User: The target is a MarR family transcriptional regulator from Actinomycetes, possibly one domain of it, and the binder is an antibody Fv, VH plus VL. Which surface of the target does the binder cover?
Target: MADHGWTQTSTLTKLQQLIDLSAAAPAAVARREGLSTSELHALRHLAVGPVGPVELARRLGVTTAASSGVVDRLVSHGHVVRRPHAADGRRTEVVLTESGRTEMLRMLAPMFAGLAAMDSALSPADRAVVDRYLDGALAAVRAIT
Starting binder: VH: QVQLVQSGAEVKKPGESVKVSCKASGYDFTEYQMHWVRQAPGQGLEWMGWINPSSGRTQYNEKFKGRVTITADKSTSTAYMELSSLRSEDTAVYYCARWSASYDYWGQGTTVTVSS VL: DIQMTQSPSSLSASVGDRVTITCKASQNVYGLLAWYQQKPGKAPKLLISSFGKLQSGVPSRFSGSGSGTDFTLTISSLQPEDFATYFCQQNYEYPTTFGQGTKVEIK

The two are predicted to dock like this:
């Protein structure tokens, strides 16, 4: 390890800390709100748009039976509904309700407010530097995915 | 479009109950929480509770502890708020309001007067 | 519970005036704050939703700003239809709570 020429810079240390904290954050929020980590993970996927049950299971990395259980619990909370697919009524999709969207926003608001304040303080020049750094970090992580 | 129509004014005696209805139209009733908010004469607004019509889940303001019950009937797109053991200080206008991170649509209000 | 304190309680202004109303929360509400307008005998009307978002159909003379615990509603050029009572509301935690109101009157 030491002979790889790795230098632990302050930016690399903070990037590692952010990755570790981001991996832990869903569990902390889930415990506060009485949700499993799978349920919170499902909500994050559904915030982008409706998802079919099989595709949701694939995104969660679980069986379709396990995914169905996650959805059932989210339905019981009122955060999602199952609906016929708009283009093909035989198919089903899982959809975040507006009530689910607004509750997820409340749960994550402290993080979003902090990130927005930090990001809005960047000058255009500083933003360009940060963009280049993050692009490089994304490329490095994608190399092993 | 979106419309919330409440039941008419009520006059009650202390110790009685009142049940106010709120009929929703122009949107999918099950997608949004319905909240109940009251306003005593010359006073500010006070949140009473909400219902999620899709799940039936509710949450109530602790101030009303056991006196308020909120229900919904999906088949008629109607929410109900019942306040029991009425007191003179419960005299207020009672509103239903649709929740979307804030209250984007309100019912017209229902005046409840509690007097002996 | 989060206490919401508005100032002033009332103000008198003329058409064309710039009006500012402030709202202070007893703790951080993380931008989850709304502003409502209420005219006598009417239900409140939403003006500004969370993060200062102007509602569709609300004139651009209304704006919301602020963060943390301190928020401001600004009416850049007061119009005759703007004489009303204004309320702020925090939507971060239950019970959701309102300021006591600010009455804007004709001078």
């Amino acid at each position: 390890m030491a002979d790889h020429g790795w230098t632990q810079t302050s930016t690399l240390t903070k990037l590692q800390q952010l990755i570790d904290l981001s991996a832990a954050a869903p569990a902390a929020v889930a415990r506060r709100e009485g949700l499993s980590t799978s349920e919170l993970h499902a909500l994050r996927h559904l915030a982008v748009g409706p998802v079919g049950p099989v595709e949701l299971a694939r995104r969660l990395g679980v069986t379709t039976a396990a995914s169905s259980g996650v959805v059932d619990r989210l339905v019981s909370h009122g955060h999602v509904v199952r609906r016929p697919h708009a283009a093909d009524g035989r198919r089903t999709e899982v959809v975040l309700t507006e009530s689910g969207r607004t509750e997820m926003l409340r749960m994550l608001a402290p993080m979003f407010a902090g990130l927005a304040a930090m990001d809005s303080a960047l000058s255009p020049a500083d933003r360009a530097v940060v963009d280049r750094y993050l692009d490089g970090a994304l490329a490095a992580v994608r190399a092993i995915t | 479009q979106v419309q919330l129509v409440q039941s008419g004014a009520e006059v009650k005696k202390p110790g009685e109950s009142v049940k106010v209805s709120c009929k929703a139209s122009g949107y999918d009733f099950t997608e949004y929480q319905m909240h109940w908010v009251r306003q005593a004469p010359g006073q500010g607004l006070e949140w009473m509770g909400w219902i999620n019509p899709s799940s039936g889940r509710t949450q109530y303001n602790e101030k009303f502890k056991g006196r308020v019950t909120i229900t919904a009937d999906k088949s008629t797109s109607t929410a109900y708020m019942e306040l029991s053991s009425l007191r003179s200080e419960d005299t207020a206008v009672y509103y239903c309001a649709r929740w979307s991170a804030s209250y984007d649509y309100w019912g017209q209000g229902t005046t409840v007067t509690v007097s002996s | 519970d989060i206490q919401m304190t508005q100032s002033p309680s009332s103000l008198s202004a003329s058409v064309g005036d710039r009006v500012t109303i402030t709202c202070k929360a007893s703790q951080n509400v993380y931008g989850l704050l709304a502003w409502y307008q209420q005219k006598p005998g009417k239900a409140p009307k939403l003006l500004i939703s969370s993060f200062g978002k102007l509602q569709s159909g609300v004139p651009s003379r209304f704006s919301g700003s602020g963060s943390g615990t301190d928020f401001t509603l600004t009416i850049s050029s007061l119009q005759p239809e703007d004489f009303a009572t204004y309320f702020c509301q925090q939507n971060y935690e239950y019970p959701t709570t309102f300021g006591q109101g600010t009455k804007v009157e004709i001078k």

Expert: It covers a helix end and loop at V75 to H79, strand residues V81, R83, V95 and L96, and a long stretch from T97 to A113 that is mostly helix. The surface mixes charge (E98, E103, R83, R101, R106) with greasy patches (V81, L105, A109, P110, A113). The heavy chain takes the strands, the 75 to 79 region and the start of the helix, while the light chain lies further along it. H:D28 and H:E31 both form salt bridges with R83, H:N52 hydrogen-bonds to S99 and the backbone of G78, and L:Y30 rests on A109, P110 and A113.

Binder residues carry H: or L: and are numbered sequentially along each chain; unprefixed residues belong to the target. Nothing here was measured in a lab: the structures are computed, and each effect is called from how a structure prediction model rates the interface.

User: Start with H:S55A/L:T96F. Does it reduce predicted binding to the target?

Expert: H:S55 lightly touches V75, S76, H77 and G78, and L:T96 has no steady contact with the target. No, predicted binding holds, so the parent stays as it was. H:A55 settles against S76, and L:F96 still finds no lasting partner. Probably the serine's hydroxyl was doing little here.

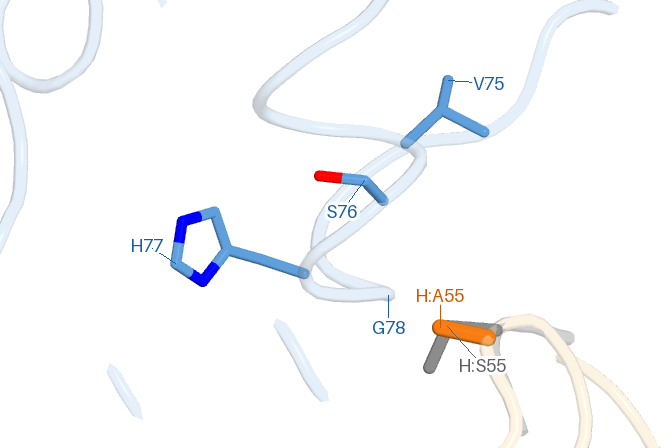
H:S55A beside target residues V75, S76, H77 and G78, with the old side chain in gray, the new one in orange and the target in blue. These views use one predicted model apiece and draw its polar contacts as dashes; the text counts only contacts that most of the models share.

User: Next, L:N91Y alone. Describe its predicted binding consequence.

Expert: L:N91 makes only slight contact with R106. Decline, and a large one in the prediction; the parent is unchanged. The model no longer places the new residue reliably, so there are no contacts to explain the drop. Tyrosine is much bulkier than asparagine, and crowding is a plausible cause.

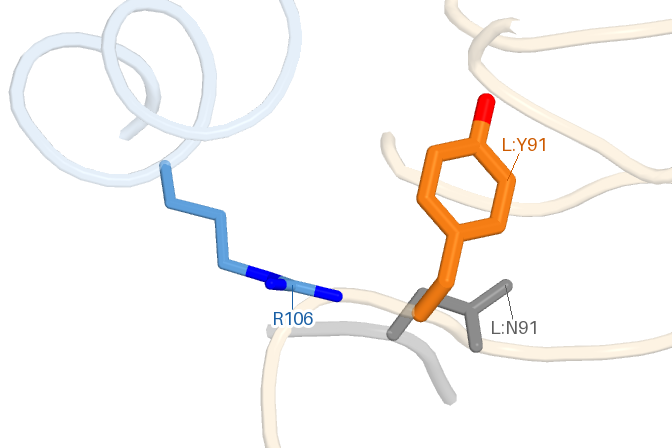
L:N91Y near target residue R106.

User: Does H:Y32L/L:N91V compromise predicted binding relative to the parent?

Expert: H:Y32 lies against E98, and L:N91 again grazes R106. Yes, it compromises it severely in the prediction, and the parent stands. Neither new residue has a dependable position. Both edits remove polar groups, which may matter beside charged E98 and R106, but the pair can't be separated.

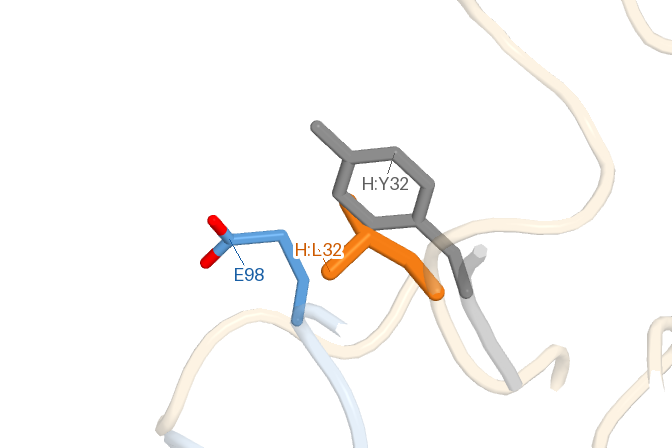
H:Y32L near target residue E98.

User: Say whether L:Y92F raises predicted binding.

Expert: L:Y92 stacks against P110. It doesn't; predicted binding is flat, and the parent is kept. L:F92 still covers P110 and its backbone hydrogen-bonds to R106, while L:Y94 now leans on R106. The H:E31 salt bridge with R83 disappears, yet the prediction doesn't suffer. The aromatic ring seems to matter more than its hydroxyl.

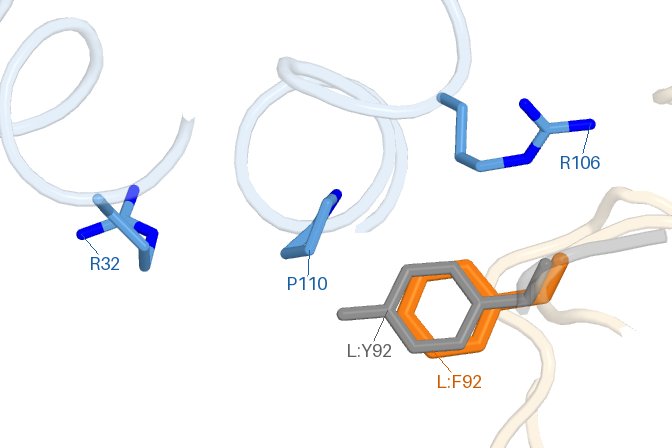
L:Y92F near target residues R106 and P110.

User: Now four together: H:S55N/H:R57Y/H:A101V/L:Y30A. Does the variant reduce predicted binding?

Expert: H:S55 skims the 75 to 78 region, H:R57 covers H77, H:A101 is only just in reach of T102, and L:Y30 rests on A109, P110 and A113. Yes, it reduces it drastically in the prediction, so the parent remains. None of the four new residues is placed reliably. Losing L:Y30's large ring could expose that greasy patch, but the blame can't be divided among four edits.

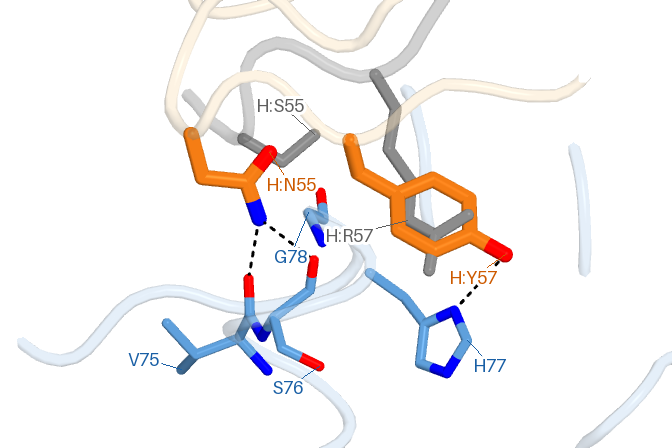
H:S55N and H:R57Y near target residues V75, S76, H77 and G78.

User: L:F51Y adds a single hydroxyl. What is the predicted binding consequence?

Expert: L:F51 sits against L105. Decline, a plain one in the prediction, and the parent stays. L:Y51 leaves L105 and makes only light contact with A109 and F112. The H:E31 salt bridge with R83 is also lost, although H:Q33 gains a hydrogen bond to S99 and H:S100 moves against E98. A polar hydroxyl probably suits greasy L105 poorly.

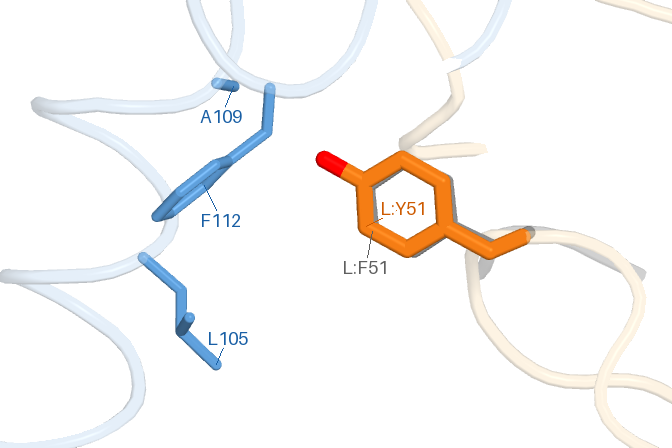
L:F51Y near target residues L105, A109 and F112.

User: Does H:Y32V/H:R57H compromise predicted binding relative to the parent?

Expert: H:Y32 covers E98, and H:R57 covers H77. Yes, heavily in the prediction, and the parent is unchanged. Neither replacement gets a trustworthy position, so the contacts offer no account. Both side chains are smaller than the originals, so lost coverage is one possibility, with no way to say which edit matters more.

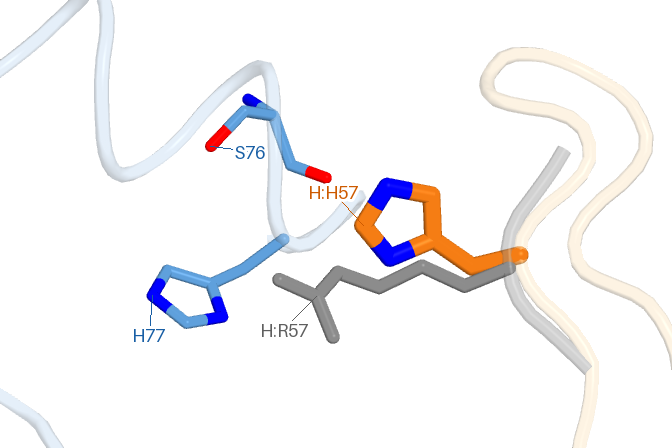
H:R57H, laid onto the earlier design's pose, near target residues S76 and H77.

User: Say whether L:Y94F raises predicted binding.

Expert: L:Y94 hydrogen-bonds to E103. It doesn't; predicted binding is level, and the parent is kept. L:F94 has no steady contact with the target, as expected for a side chain that can't hydrogen-bond to an acid. That tyrosine hydrogen bond therefore seems to contribute little.

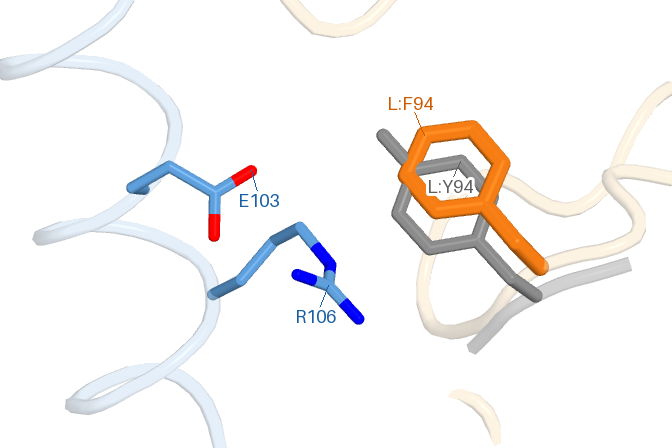
L:Y94F near target residues E103 and R106.

User: Another group: H:D28N/H:Y32W/H:S55T/L:Y92T. Does it reduce predicted binding?

Expert: H:D28 forms a salt bridge with R83, H:Y32 lies on E98, H:S55 just reaches the 75 to 78 region, and L:Y92 covers P110. Yes, by a wide margin in the prediction, so the parent stands. The new residues can't be located with confidence. Asparagine has no charge to offer R83 and threonine has no ring for P110; either loss could contribute, but the group hides their shares.

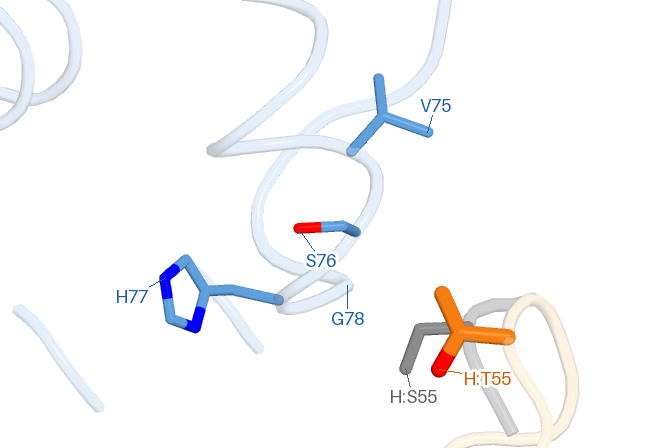
H:S55T near target residues V75, S76, H77 and G78.

User: H:E31M swaps an acid for a greasy side chain. Describe its predicted binding consequence.

Expert: H:E31 has a salt bridge with R83, and its backbone pairs with E98 and S99. Improvement, a plain one in the prediction, so H:E31M is carried forward into a new parent. The backbone pairing survives, H:M31 nestles against T97, and H:S100 moves against E98. The salt bridge goes, but H:D28 still serves R83, so greasy contact may be worth more here than a second acid.

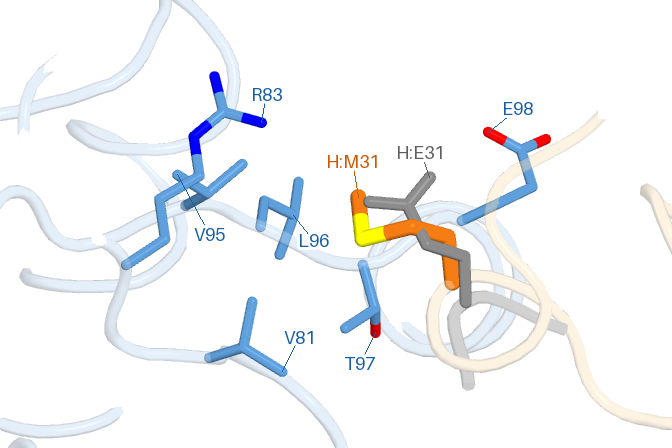
H:E31M near target residues V81, R83, V95, L96, T97 and E98.

User: On that parent, does H:Y32F/H:S55Y/H:S100G/L:Y92N compromise predicted binding?

Expert: H:Y32 and L:Y92 cover E98 and P110, H:S55 touches the 75 to 78 region lightly, and H:S100 both hydrogen-bonds to E98 and rests on it. Yes, very strongly in the prediction; the H:E31M parent is retained. No new residue is confidently placed. Glycine has no side chain to hydrogen-bond to E98, which may hurt, though four edits came at once.

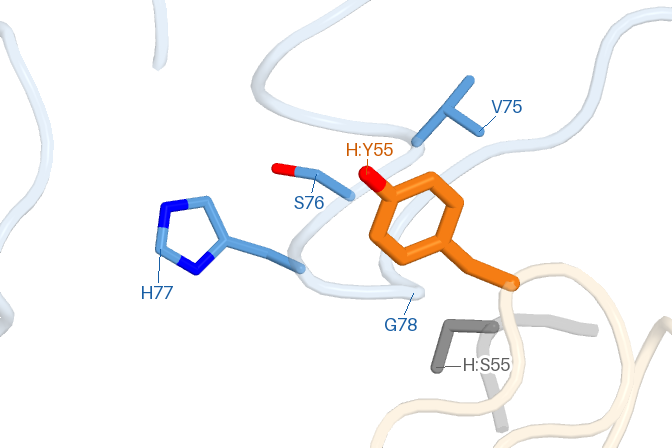
H:S55Y near target residues V75, S76, H77 and G78.

User: Say whether H:T30I/H:A101L raises predicted binding.

Expert: H:T30 grazes T97, and H:A101 is in slight contact with T102 and L105. It does, plainly, in the prediction; both edits join H:E31M in the parent. H:L101 now lies firmly against T102 and L105, while H:I30 only brushes V81 and T97. L:L32 and L:F51 lose their hold on L105. Leucine's greasy bulk offers a likely reason, but the pair isn't separated.

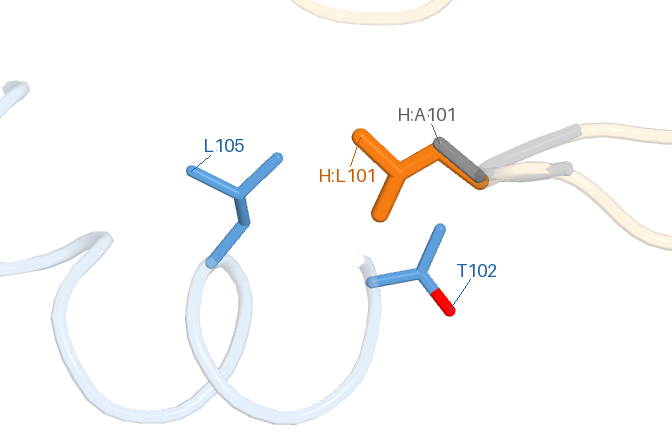
H:A101L near target residues T102 and L105.

User: Next, H:N52I/H:W99Y/L:Y30W/L:Y94R. Does it reduce predicted binding?

Expert: H:N52 hydrogen-bonds to S99 and the backbone of G78, H:W99 lightly meets E98 and T102, L:Y30 rests on A109, P110 and A113, and L:Y94 now only brushes R106. No, it increases it plainly in the prediction, and all four edits are carried forward. H:I52 keeps contact with G78 and S99 without those hydrogen bonds, H:Y99 stays in light contact, and L:W30 covers the same three residues. L:R94 forms a salt bridge with E103, despite like charge near R106. H:M31 also reaches V81, and H:Q33 hydrogen-bonds to S99 and E103. The new charge pairing may help, but no single edit can claim the gain.

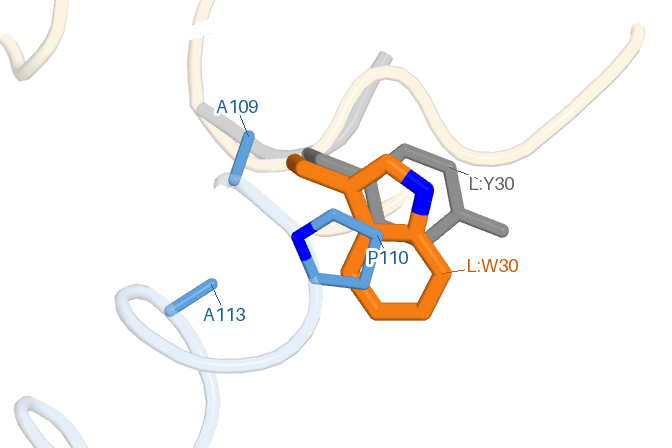
L:Y30W near target residues A109, P110 and A113.

User: From there, H:Q33S/H:Y99F/L:W30Y/L:R94D. What is the predicted consequence?

Expert: H:Q33 hydrogen-bonds to S99 and E103, H:Y99 makes light contacts around E98 to R106, L:W30 covers A109, P110 and A113, and L:R94 pairs with E103. Decline, a plain one in the prediction; the parent stays. L:Y30 keeps the tryptophan's contacts, and L:D94 switches its salt bridge to R106. H:R57 picks up E103, and L:N91's backbone hydrogen-bonds to R106. But H:S33 only brushes S99, and H:M31 loses V81. The shorter serine may be one cause among the four.

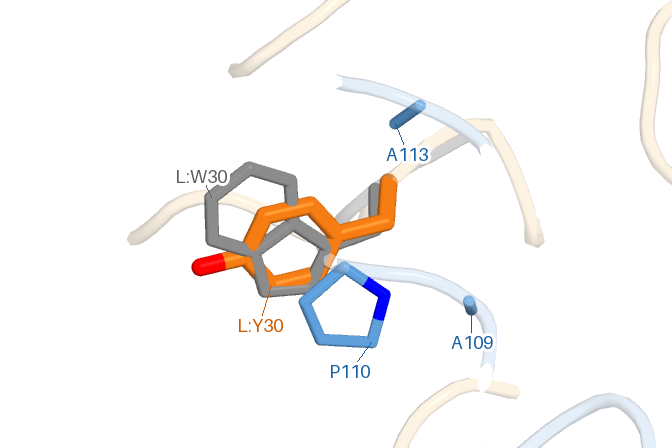
L:W30Y near target residues A109, P110 and A113.

User: Does H:M31I/H:L101Y compromise predicted binding relative to the parent?

Expert: H:M31 lies on V81 and T97 with its backbone paired to E98 and S99, and H:L101 covers T102 and L105. No, it matches it in the prediction, and the parent is kept. H:I31 preserves every one of those contacts. H:Y101 adds R101 to its own, and L:F51 regains L105. Both positions seem to accept another sizeable side chain with greasy surface.

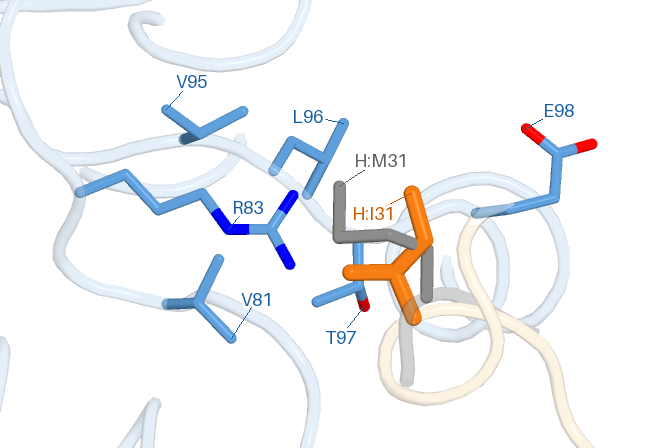
H:M31I near target residues V81, R83, V95, L96, T97 and E98.

User: Say whether H:M31Y/H:L101S raises predicted binding.

Expert: The old residues are the same two, H:M31 on V81 and T97 and H:L101 on T102 and L105. It doesn't; it plainly lowers it in the prediction, so the parent stands. H:Y31 actually gains V95 and a hydrogen bond to R83, but the H:D28 salt bridge with R83 goes. H:S101 has only faint contact. Small, polar serine is a poor cover for L105, a likely part of the loss, though the edits came together.

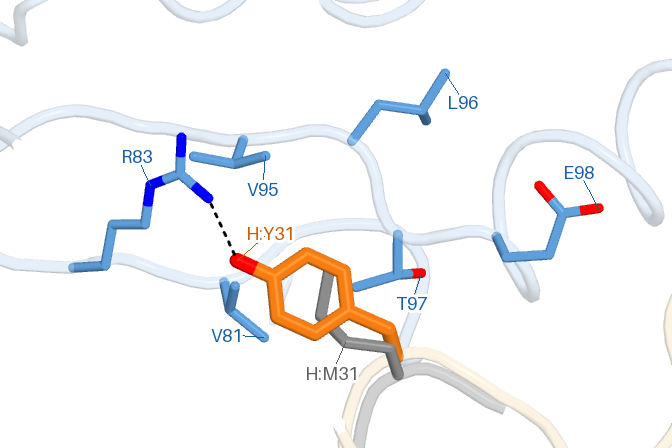
H:M31Y near target residues V81, R83, V95, L96, T97 and E98.

User: And H:Y32F/H:S55G/H:Y99P/L:L32R. Does it reduce predicted binding?

Expert: H:Y32 lies on E98, H:S55 on S76, and L:L32 on R106 and A109, while H:Y99 makes light contacts. Yes, it reduces it sharply in the prediction, and the parent is unchanged. H:F32 still covers E98, but H:G55 and H:P99 have no steady contact, and L:R32 keeps only A109. H:S100 loses its hydrogen bond to E98. Arginine near like-charged R106 may be one problem; the four can't be ranked.

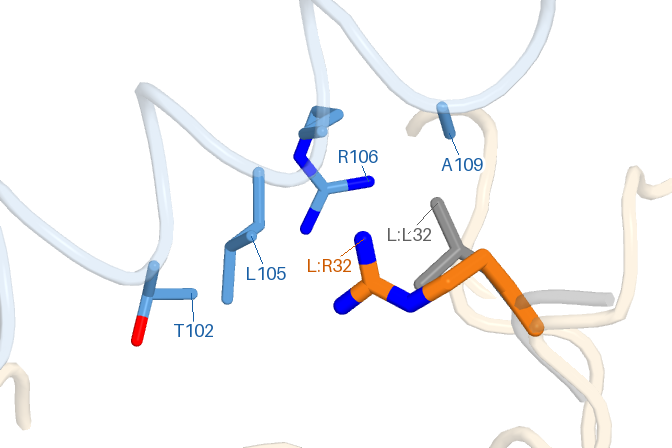
L:L32R near target residues T102, L105, R106 and A109.

User: Which design is the overall best, and what does this target want from a binder?

Expert: The best is the parent carrying H:T30I, H:E31M, H:N52I, H:W99Y, H:A101L, L:Y30W and L:Y94R, predicted to be far better than the start.
Final binder: VH: QVQLVQSGAEVKKPGESVKVSCKASGYDFIMYQMHWVRQAPGQGLEWMGWIIPSSGRTQYNEKFKGRVTITADKSTSTAYMELSSLRSEDTAVYYCARYSLSYDYWGQGTTVTVSS VL: DIQMTQSPSSLSASVGDRVTITCKASQNVWGLLAWYQQKPGKAPKLLISSFGKLQSGVPSRFSGSGSGTDFTLTISSLQPEDFATYFCQQNYERPTTFGQGTKVEIK

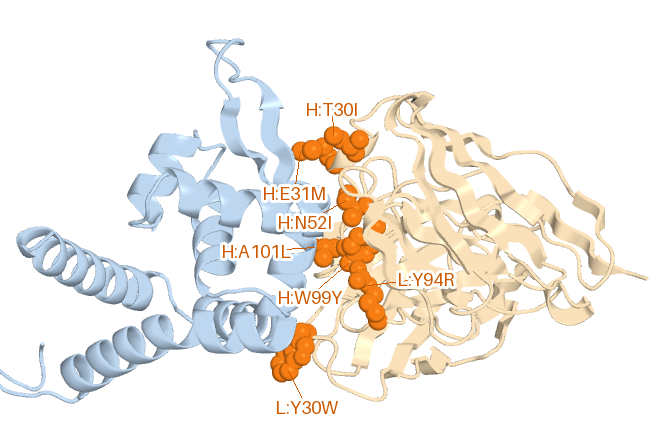
The whole final complex, with the target in pale blue, the binder in pale orange and the side chains that differ from the start as orange spheres.

The predictions favor greasy side chains where the heavy chain meets the strands and L105. At H:31, methionine beats glutamate on its own, and isoleucine holds level alongside H:L101Y. H:D28 can supply the acid for R83. At H:101, leucine or tyrosine appears in the stronger designs, while valine and serine appear only in declining groups.

On the light chain, keep a large aromatic at L:30 for A109, P110 and A113, and an aromatic ring at L:92 for P110. Phenylalanine suits L:51, where an added hydroxyl alone costs predicted binding. L:32 is best left greasy. At L:94, arginine can pair with E103; aspartate came with a decline, but in a group.

The polar contacts at the start of the helix favor keeping H:Q33 and H:S100. Keep H:Y32 too: every replacement, even phenylalanine, came in a group that fell far, so its own share is unknown. H:R57 carries the same caution. H:55 tolerates alanine, while glycine, asparagine, threonine and tyrosine appear only in failing groups. The clearest thing to avoid is bulk at L:91, where tyrosine alone brings a large predicted loss.